The binder covers a broad surface of a TFIIB-type domain-containing protein from Vulcanisaeta, running from largely hydrophobic strands and loops to helices that mix nonpolar and charged side chains.

Target sequence: MALQGVSCPKCGSRRITIVVSDILTFKCIDCGYTWSPNLPAQGLVHTKVGDIHWTEIKKIMEDAMNYVIKILSENVISCNDIINKVQEKYGNYLTSREILRTIINGIKRYLEEIRYKDQNKYSTLSAELNRCRELISTKD

The starting design is a 79-residue minibinder that meets this surface mainly through its first two helices: MARKKPIEDYDYEDYLEEGKEVWKALADMYLNDPNLSEKERRFIKKNMYRMSEMLMFLAEFVDDPEFAEYLKRILKKLQ

Predicted starting complex, target first:
């Protein structure tokens, strides 16, 4: 689509076709420039420790969410404390924004586990969830 | 809109947004371009399948059900 479509990185044209190649390759009809979309089309994610295939990143993200739930169960429930612990363990693989999203998803899942089991913790952690959400909004 | 950032600053939301644009462009070509050769159509289809696993994972992780449904709908049309 024109508003959401691929455009030529050299001239800005949205008149794009493909070139059959070993990897996904686009060609600009207007200026002839060819290029390949970067890492998403090839399944690679850039991290501080190098380019890693997305299936390994998926495992790391799942592990990080499980770690968030674990430390919540150990009563580490301050948003800042959770961020520090997750960054310490996963900061070489995940960006600050990815860590915040993982924490938010972990808190939401843990809240459902304790909804009817620990009203005090549920209430406190619901407030911390909002604080975590505010941090994502201000990082834009 | 923020300026396009260098790849080393990408997070998974950036990967998802860029992948959405590429995948939607491929879908539009595959479904709507009458001038594609059969070789070109196979190439586009192959790359759409290759990307779809990563994009589905990312869409589910960020809770984007609209794009997840779009992916499923278009994948059925590729069958």
């Amino acid at each position: 689509m024109a508003l959401q479509g691929v455009s030529c990185p050299k001239c800005g044209s949205r008149r794009i076709t493909i070139v059959v190649s070993d990897i996904l390759t686009f060609k600009c009809i207007d200026c002839g420039y060819t290029w390949s979309p970067n890492l998403p089309a090839q399944g690679l994610v850039h991290t501080k420790v190098g380019d890693i295939h997305w299936t390994e990143i998926k495992k790391i993200m799942e592990d990080a969410m499980n770690y968030v739930i674990k430390i919540l169960s150990e009563n580490v429930i301050s948003c800042n404390d959770i961020i520090n612990k997750v960054q310490e363990k996963y900061g070489n693989y995940l960006t600050s924004r990815e860590i915040l999203r993982t924490i938010i998803n972990g808190i939401k899942r843990y809240l459902e586990e304790i909804r009817y089991k620990d009203q005090n913790k549920y209430s406190t952690l619901s407030a911390e969830l909002n604080r975590c959400r505010e941090l994502i909004s201000t990082k834009d | 809109m923020a300026r396009k950032k260098p790849i080393e600053d990408y997070d998974y939301e950036d990967y998802l947004e860029e992948g959405k644009e590429v995948w939607k462009a491929l879908a539009d070509m595959y479904l709507n371009d009458p001038n594609l050769s059969e070789k070109e159509r196979r190439f586009i289809k192959k790359n759409m399948y290759r990307m779809s696993e990563m994009l589905m994972f990312l869409a589910e992780f960020v809770d984007d059900p609209e794009f997840a449904e779009y992916l499923k709908r278009i994948l059925k049309k590729l069958q």

All structures and binding outcomes here are computed predictions, not experimental observations. Each variant is made from, and compared with, the best design so far, called the reference. Its substitutions carry forward only if it ranks better.

How does the starting design respond to E8→D/D11→P/M29→R/F61→Y?

Prediction: It ranks worse. Proline at binder position 11 gives up a salt bridge to target R97 and packing against T95 and E98. Binder Y61 lacks the backbone hydrogen bond that F61 makes to target N105. These losses may outweigh the new hydrogen bonds from binder D8 and R29.

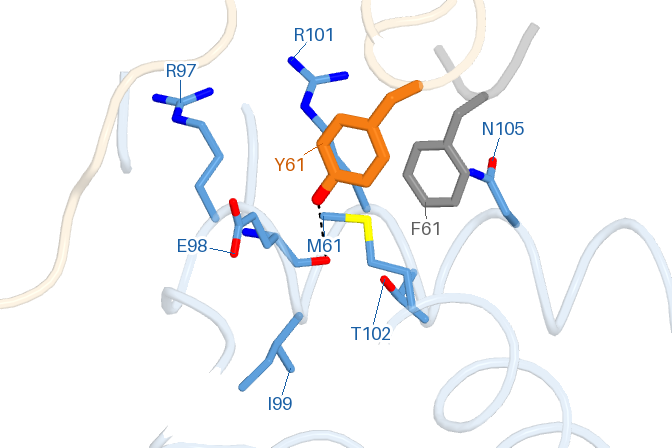
F61→Y near target M61, R101 and N105, with the old side chain gray, the new one orange and target residues blue. These views use one predicted model apiece and draw its polar contacts as dashes; the text goes by what most predictions agree on, which may be fewer bonds.

What happens with I7→P/Y12→I?

Prediction: This variant ranks better and becomes the reference. Binder position 7 shifts from target L39 to N38, while binder I12 keeps the tyrosine's contacts with target M61 and E98. Proline may stiffen the loop, or the compact isoleucine may fit more easily, but neither is tested alone.

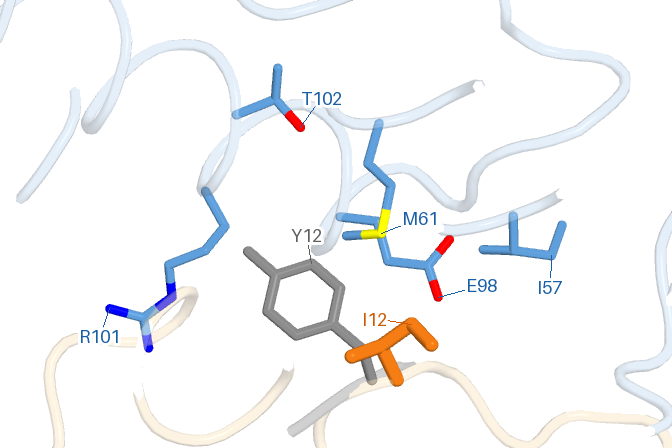
Y12→I among target I57, M61 and E98.

What does E40→W/E53→F do?

Prediction: The pair ranks worse. Binder W40 spreads across target M1, I18 and V20, but binder F53 only grazes target W54, against which the glutamate rested. Replacing charged groups with rings may leave unwelcome hydrophobic surface exposed.

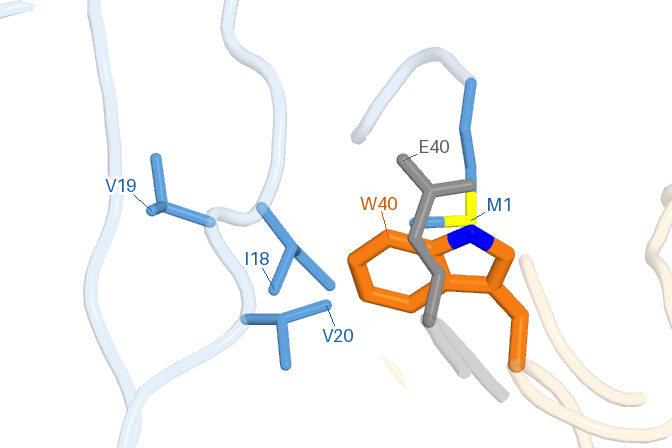
E40→W beside target M1, I18 and V20.

How does M54→F/F57→A compare?

Prediction: It ranks about the same, so the reference stays. Binder F54 meets target P40 and W54 as methionine does. Binder A57 still reaches target W54 and K58, though no longer M61. The larger side chain may compensate for the smaller one.

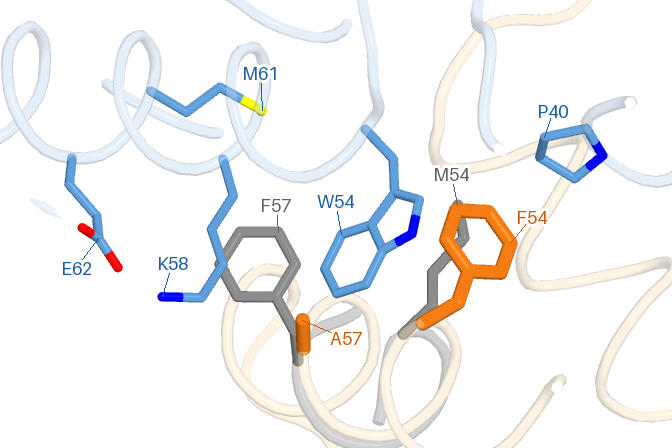
M54→F/F57→A with target P40, W54, K58 and M61.

What comes of V22→N/L26→V/D28→I/K39→Y?

Prediction: The result ranks worse. Binder N22 keeps target P37 but loses F26 and L39, and the shorter binder V26 exchanges target L24 for I18. A polar amide probably suits this hydrophobic patch poorly, although the other substitutions may contribute.

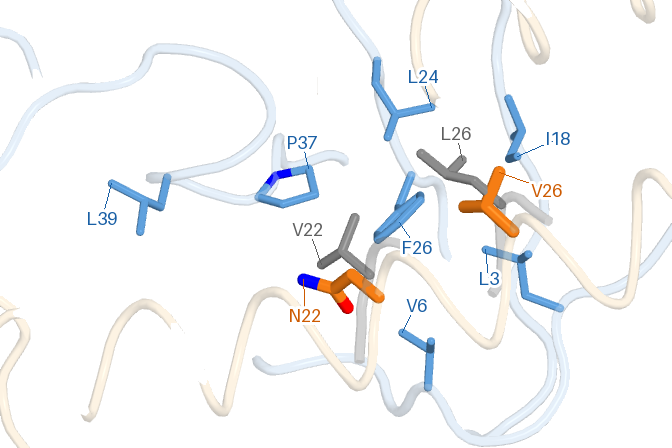
V22→N/L26→V facing target L24, F26, P37 and L39.

Where does Y10→F/F43→P leave the design?

Prediction: It ranks worse than the reference. Binder F43 lies against target I18, V20 and L24, whereas proline merely brushes V20 and may also distort the second helix. Binder position 10 has little target contact either way, making position 43 the likelier cause.

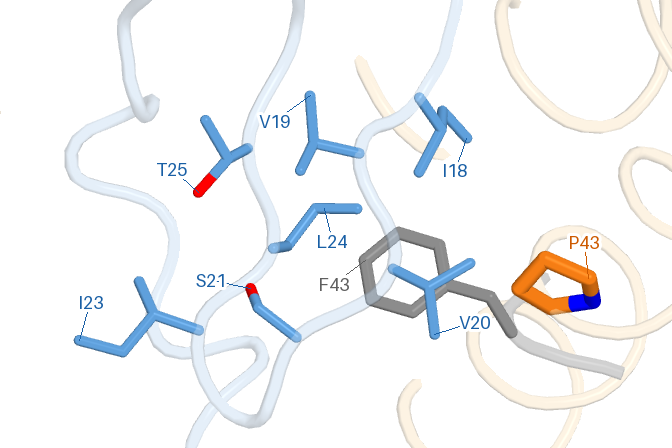
F43→P next to target I18, V20 and L24.

What is the effect of D11→P/I12→V/D14→Q/L26→E?

Prediction: This combination ranks far worse. Binder positions 11 and 14 lose their salt bridges to target R97, and binder V12 no longer reaches target M61. Binder E26 loses target F26 and brings a charge beside L24. The penalty plausibly reflects damage to both charge pairing and hydrophobic packing.

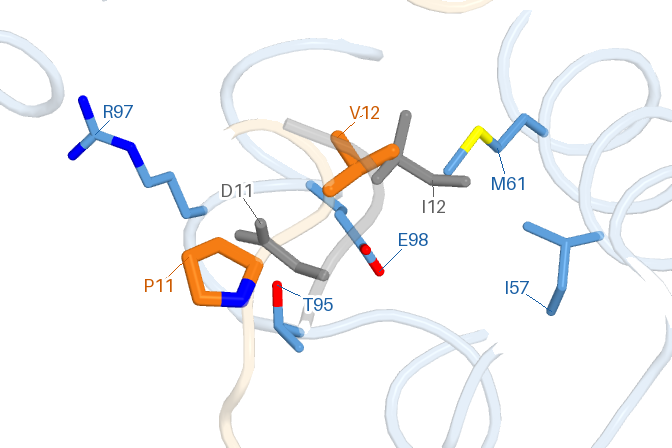
D11→P/I12→V near target M61, T95, R97 and E98.

What about M51→W alone?

Prediction: Tryptophan ranks better and joins the reference. Where methionine touches target L39, the broad indole spans L24 and L39, and the residue hydrogen-bonds to the backbone of target P40. The gain belongs to this substitution, probably because tryptophan offers both a large nonpolar face and a hydrogen-bond donor.

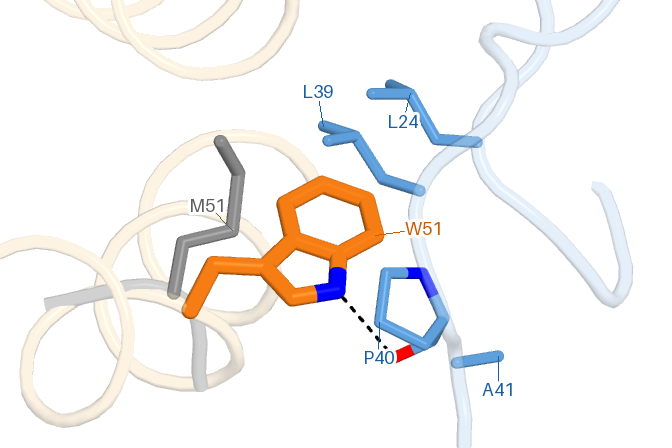
M51→W among target L24, L39, P40 and A41.

How does P7→I/W51→M fare?

Prediction: Restoring these starting residues ranks worse. Binder M51 touches target P40 but loses the hydrogen bond there, along with packing against L24 and L39. Binder position 7 moves from target N38 to H46. The result fits the value of tryptophan without showing how much proline matters.

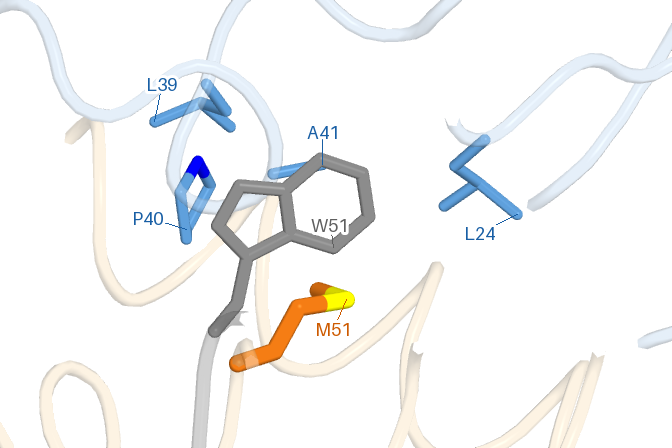
W51→M beside target L24, L39 and P40.

What follows from K5→T/D14→E/K39→G/W51→R?

Prediction: The variant ranks worse. Binder R51 still lies along target L24 and L39 but lacks the hydrogen bond to P40, and binder G39 scarcely reaches target V20. Binder E14 preserves the salt bridge to target R97, and removing binder K5 takes a like charge away from that arginine, apparently too little to compensate.

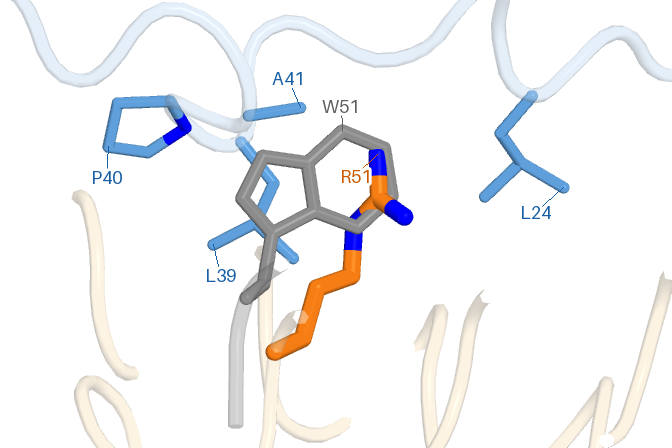
W51→R with target L24, L39 and P40.

How does the reference take G19→I/V22→F?

Prediction: It ranks worse with these substitutions. Binder I19 settles against target L39, while binder position 22 keeps target F26 and P37 but loses L39. Binder Y15 also loses its hydrogen bond to the backbone of target H46. The added bulk may disturb how the first helix sits.

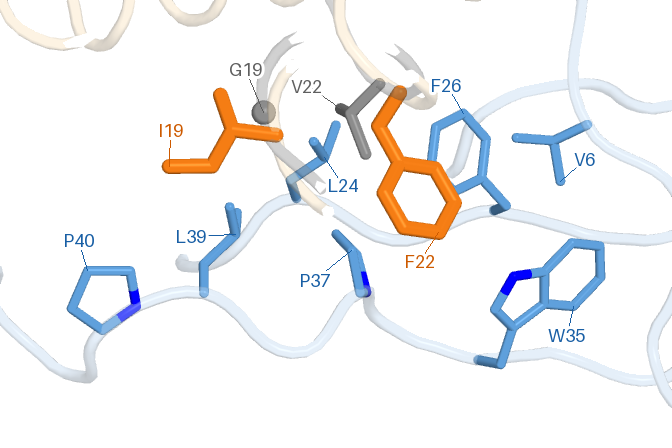
G19→I/V22→F facing target F26, P37 and L39.

What does M54→Y do by itself?

Prediction: The ranking is essentially unchanged, and methionine stays. Tyrosine rests against the same target residues, P40 and W54, and its hydroxyl finds no hydrogen-bond partner on the target.

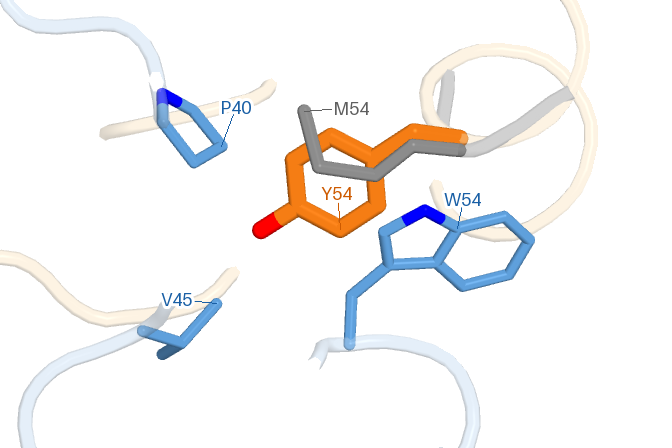
M54→Y near target P40, V45 and W54.

How does D9→E/E40→K/F61→L/D63→E turn out?

Prediction: It ranks better, and all four substitutions enter the reference. Binder K40 adds hydrogen bonds to target T17 and the backbone of I18. Binder E63, longer than aspartate, keeps the salt bridge to target K108 and also pairs with R133. Binder L61 retains packing against target M61 and R101 and the backbone hydrogen bond to N105, while binder E9 makes no lasting contact. The new polar interactions are a plausible explanation, though no substitution is isolated.

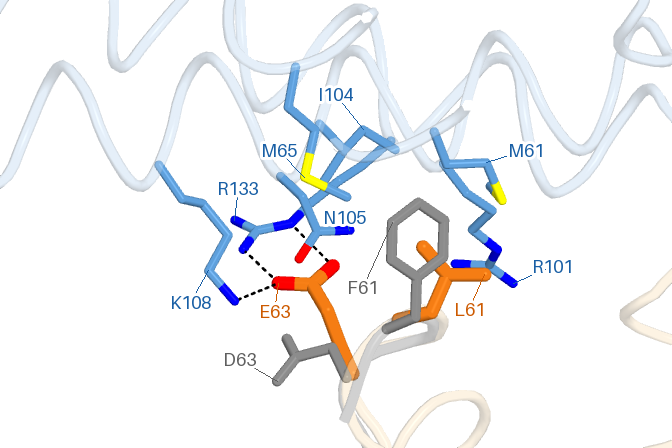
F61→L/D63→E with target M61, R101, N105, K108 and R133.

What results from D14→T/G19→S/L26→K/D28→Y?

Prediction: This variant ranks far worse. It cannot be placed reliably on the target, so its new contacts are unknown. In the reference, binder D14 pairs with target R97 and binder L26 lies against target L24. Removing that acid and putting a charge in the hydrophobic patch are both likely liabilities.

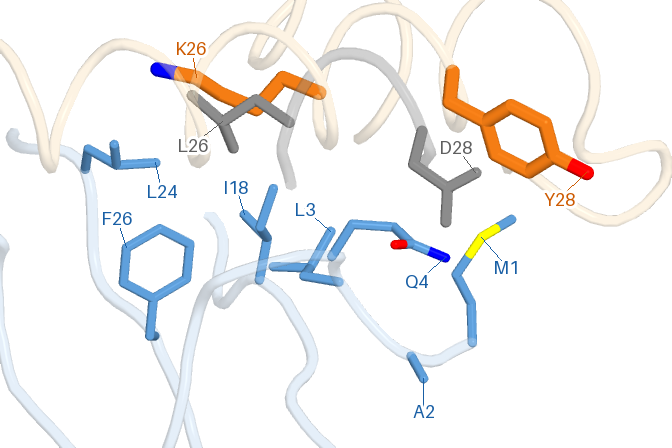
L26→K/D28→Y shown with target L3, I18, L24 and F26.

And D14→V/L61→V?

Prediction: The pair ranks far worse. Binder V61 keeps the same partners as leucine, but binder V14 has no stable target contact. Target R97 loses its salt bridge to binder position 14 and also that to binder D11. This points to lost charge pairing, although valine's low helix propensity could matter at either site.

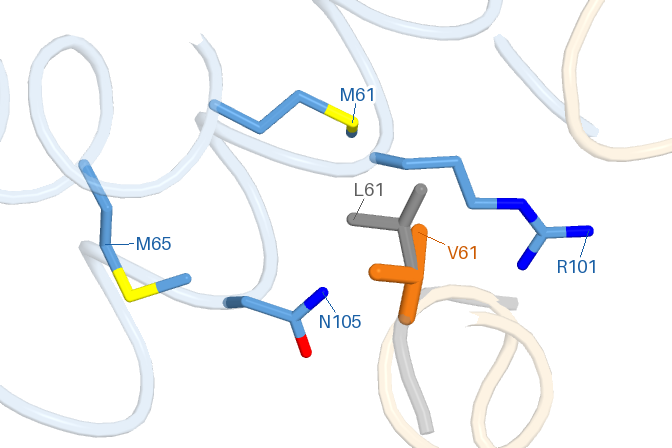
L61→V beside target M61, R101 and N105.

What does M54→Y do in the current reference?

Prediction: Here it ranks worse. Tyrosine again meets target P40 and W54, so local contacts do not explain the difference from its earlier neutral result. Farther away, binder D11 loses its salt bridge to target R97, and binder E8 its backbone hydrogen bond to target H46. The effect seems to depend on the surrounding sequence.

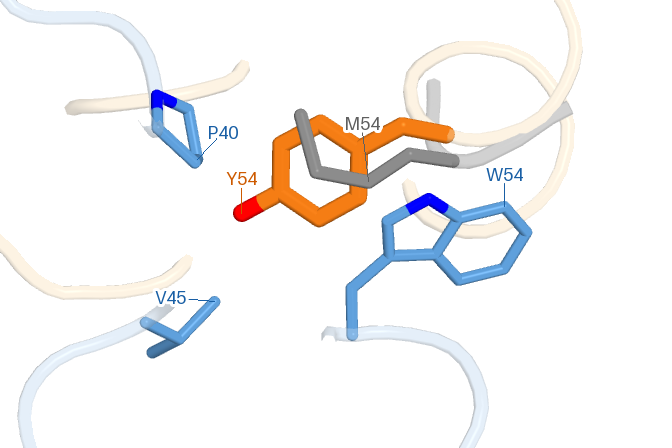
M54→Y alongside target P40, V45 and W54.

Where does K4→L/G19→S/F43→Q/F57→L stand?

Prediction: It ranks far worse than the reference. Binder Q43 keeps target I18 and V20 and hydrogen-bonds to the backbone of S21, but loses L24. Binder L57 loses target K58 and only skims W54. Removing both aromatic rings may loosen the second helix, though the other substitutions could share the cost.

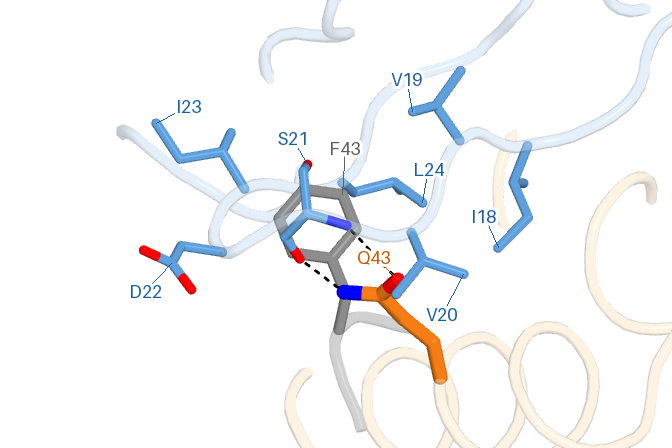
F43→Q among target I18, V20, S21 and L24.

What is the outcome of K40→E/R50→K/W51→M/E63→D?

Prediction: The design ranks far worse. Binder position 40 loses its hydrogen bonds to target T17 and I18, and binder positions 50 and 51 lose theirs to the backbones of target A41 and P40. Binder M51 also gives up target L24, while binder D63 keeps target K108 but not R133. Even the conservative substitutions remove specific interactions, and the losses probably add up.

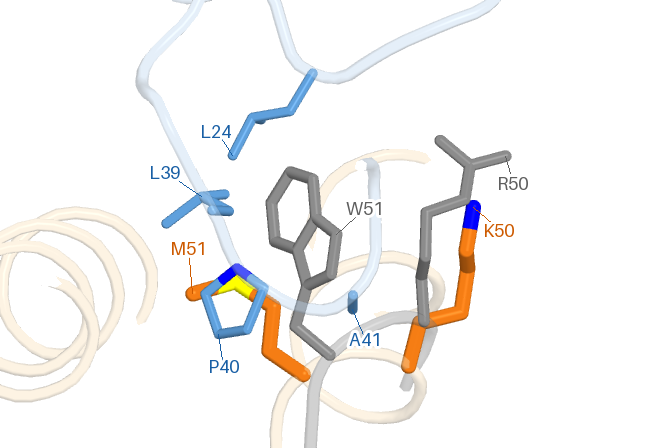
R50→K/W51→M near target L24, L39, P40 and A41.

The best design overall carries I7→P/D9→E/Y12→I/E40→K/M51→W/F61→L/D63→E. It ranks far better than the start, and its interface is predicted with confidence.

Final sequence: MARKKPPEEYDIEDYLEEGKEVWKALADMYLNDPNLSEKKRRFIKKNMYRWSEMLMFLAELVEDPEFAEYLKRILKKLQ

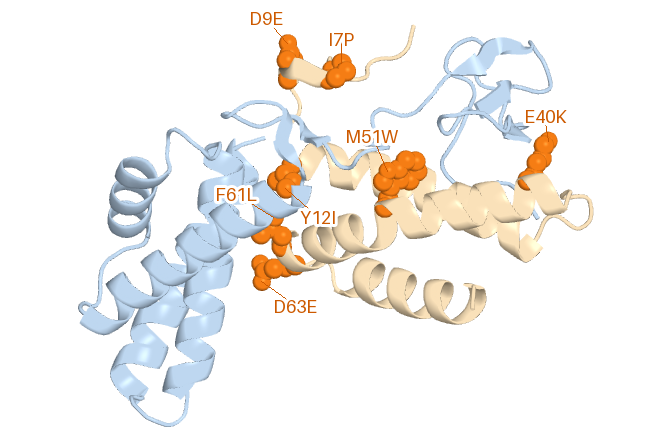
The whole final complex, with the target pale blue, the binder pale orange and side chains that differ from the start as orange spheres.

What does this target want from a binder?

Over the target's strands and loops, the predictions favor well-fitted hydrophobic side chains supported by hydrogen bonds. The clearest case is tryptophan at binder position 51, which covers target L24 and L39 and bonds to the backbone of P40. Evidence from combined substitutions also supports binder V22, L26 and F43 over the patch around target I18, L24 and F26, with binder K40 and R50 as long hydrogen-bond donors nearby.

Along the target's helices, the predictions favor acids facing basic residues: binder positions 11 and 14 at target R97, and a glutamate at binder position 63 reaching target K108 and R133. Binder E13 also pairs with target R97 and R101, but is never varied. Medium-sized nonpolar residues serve at binder positions 12 and 61, while binder M54 and F57 cover target W54, with no gain seen from a ring at binder position 54.

The predictions disfavor variants that remove the acids facing target R97, put polar or charged groups at binder positions 22, 26 or 43, enlarge binder positions 19 and 22 together, or place proline at binder positions 11 or 43. Each of these comes with other substitutions, so its individual cost to predicted binding remains an inference.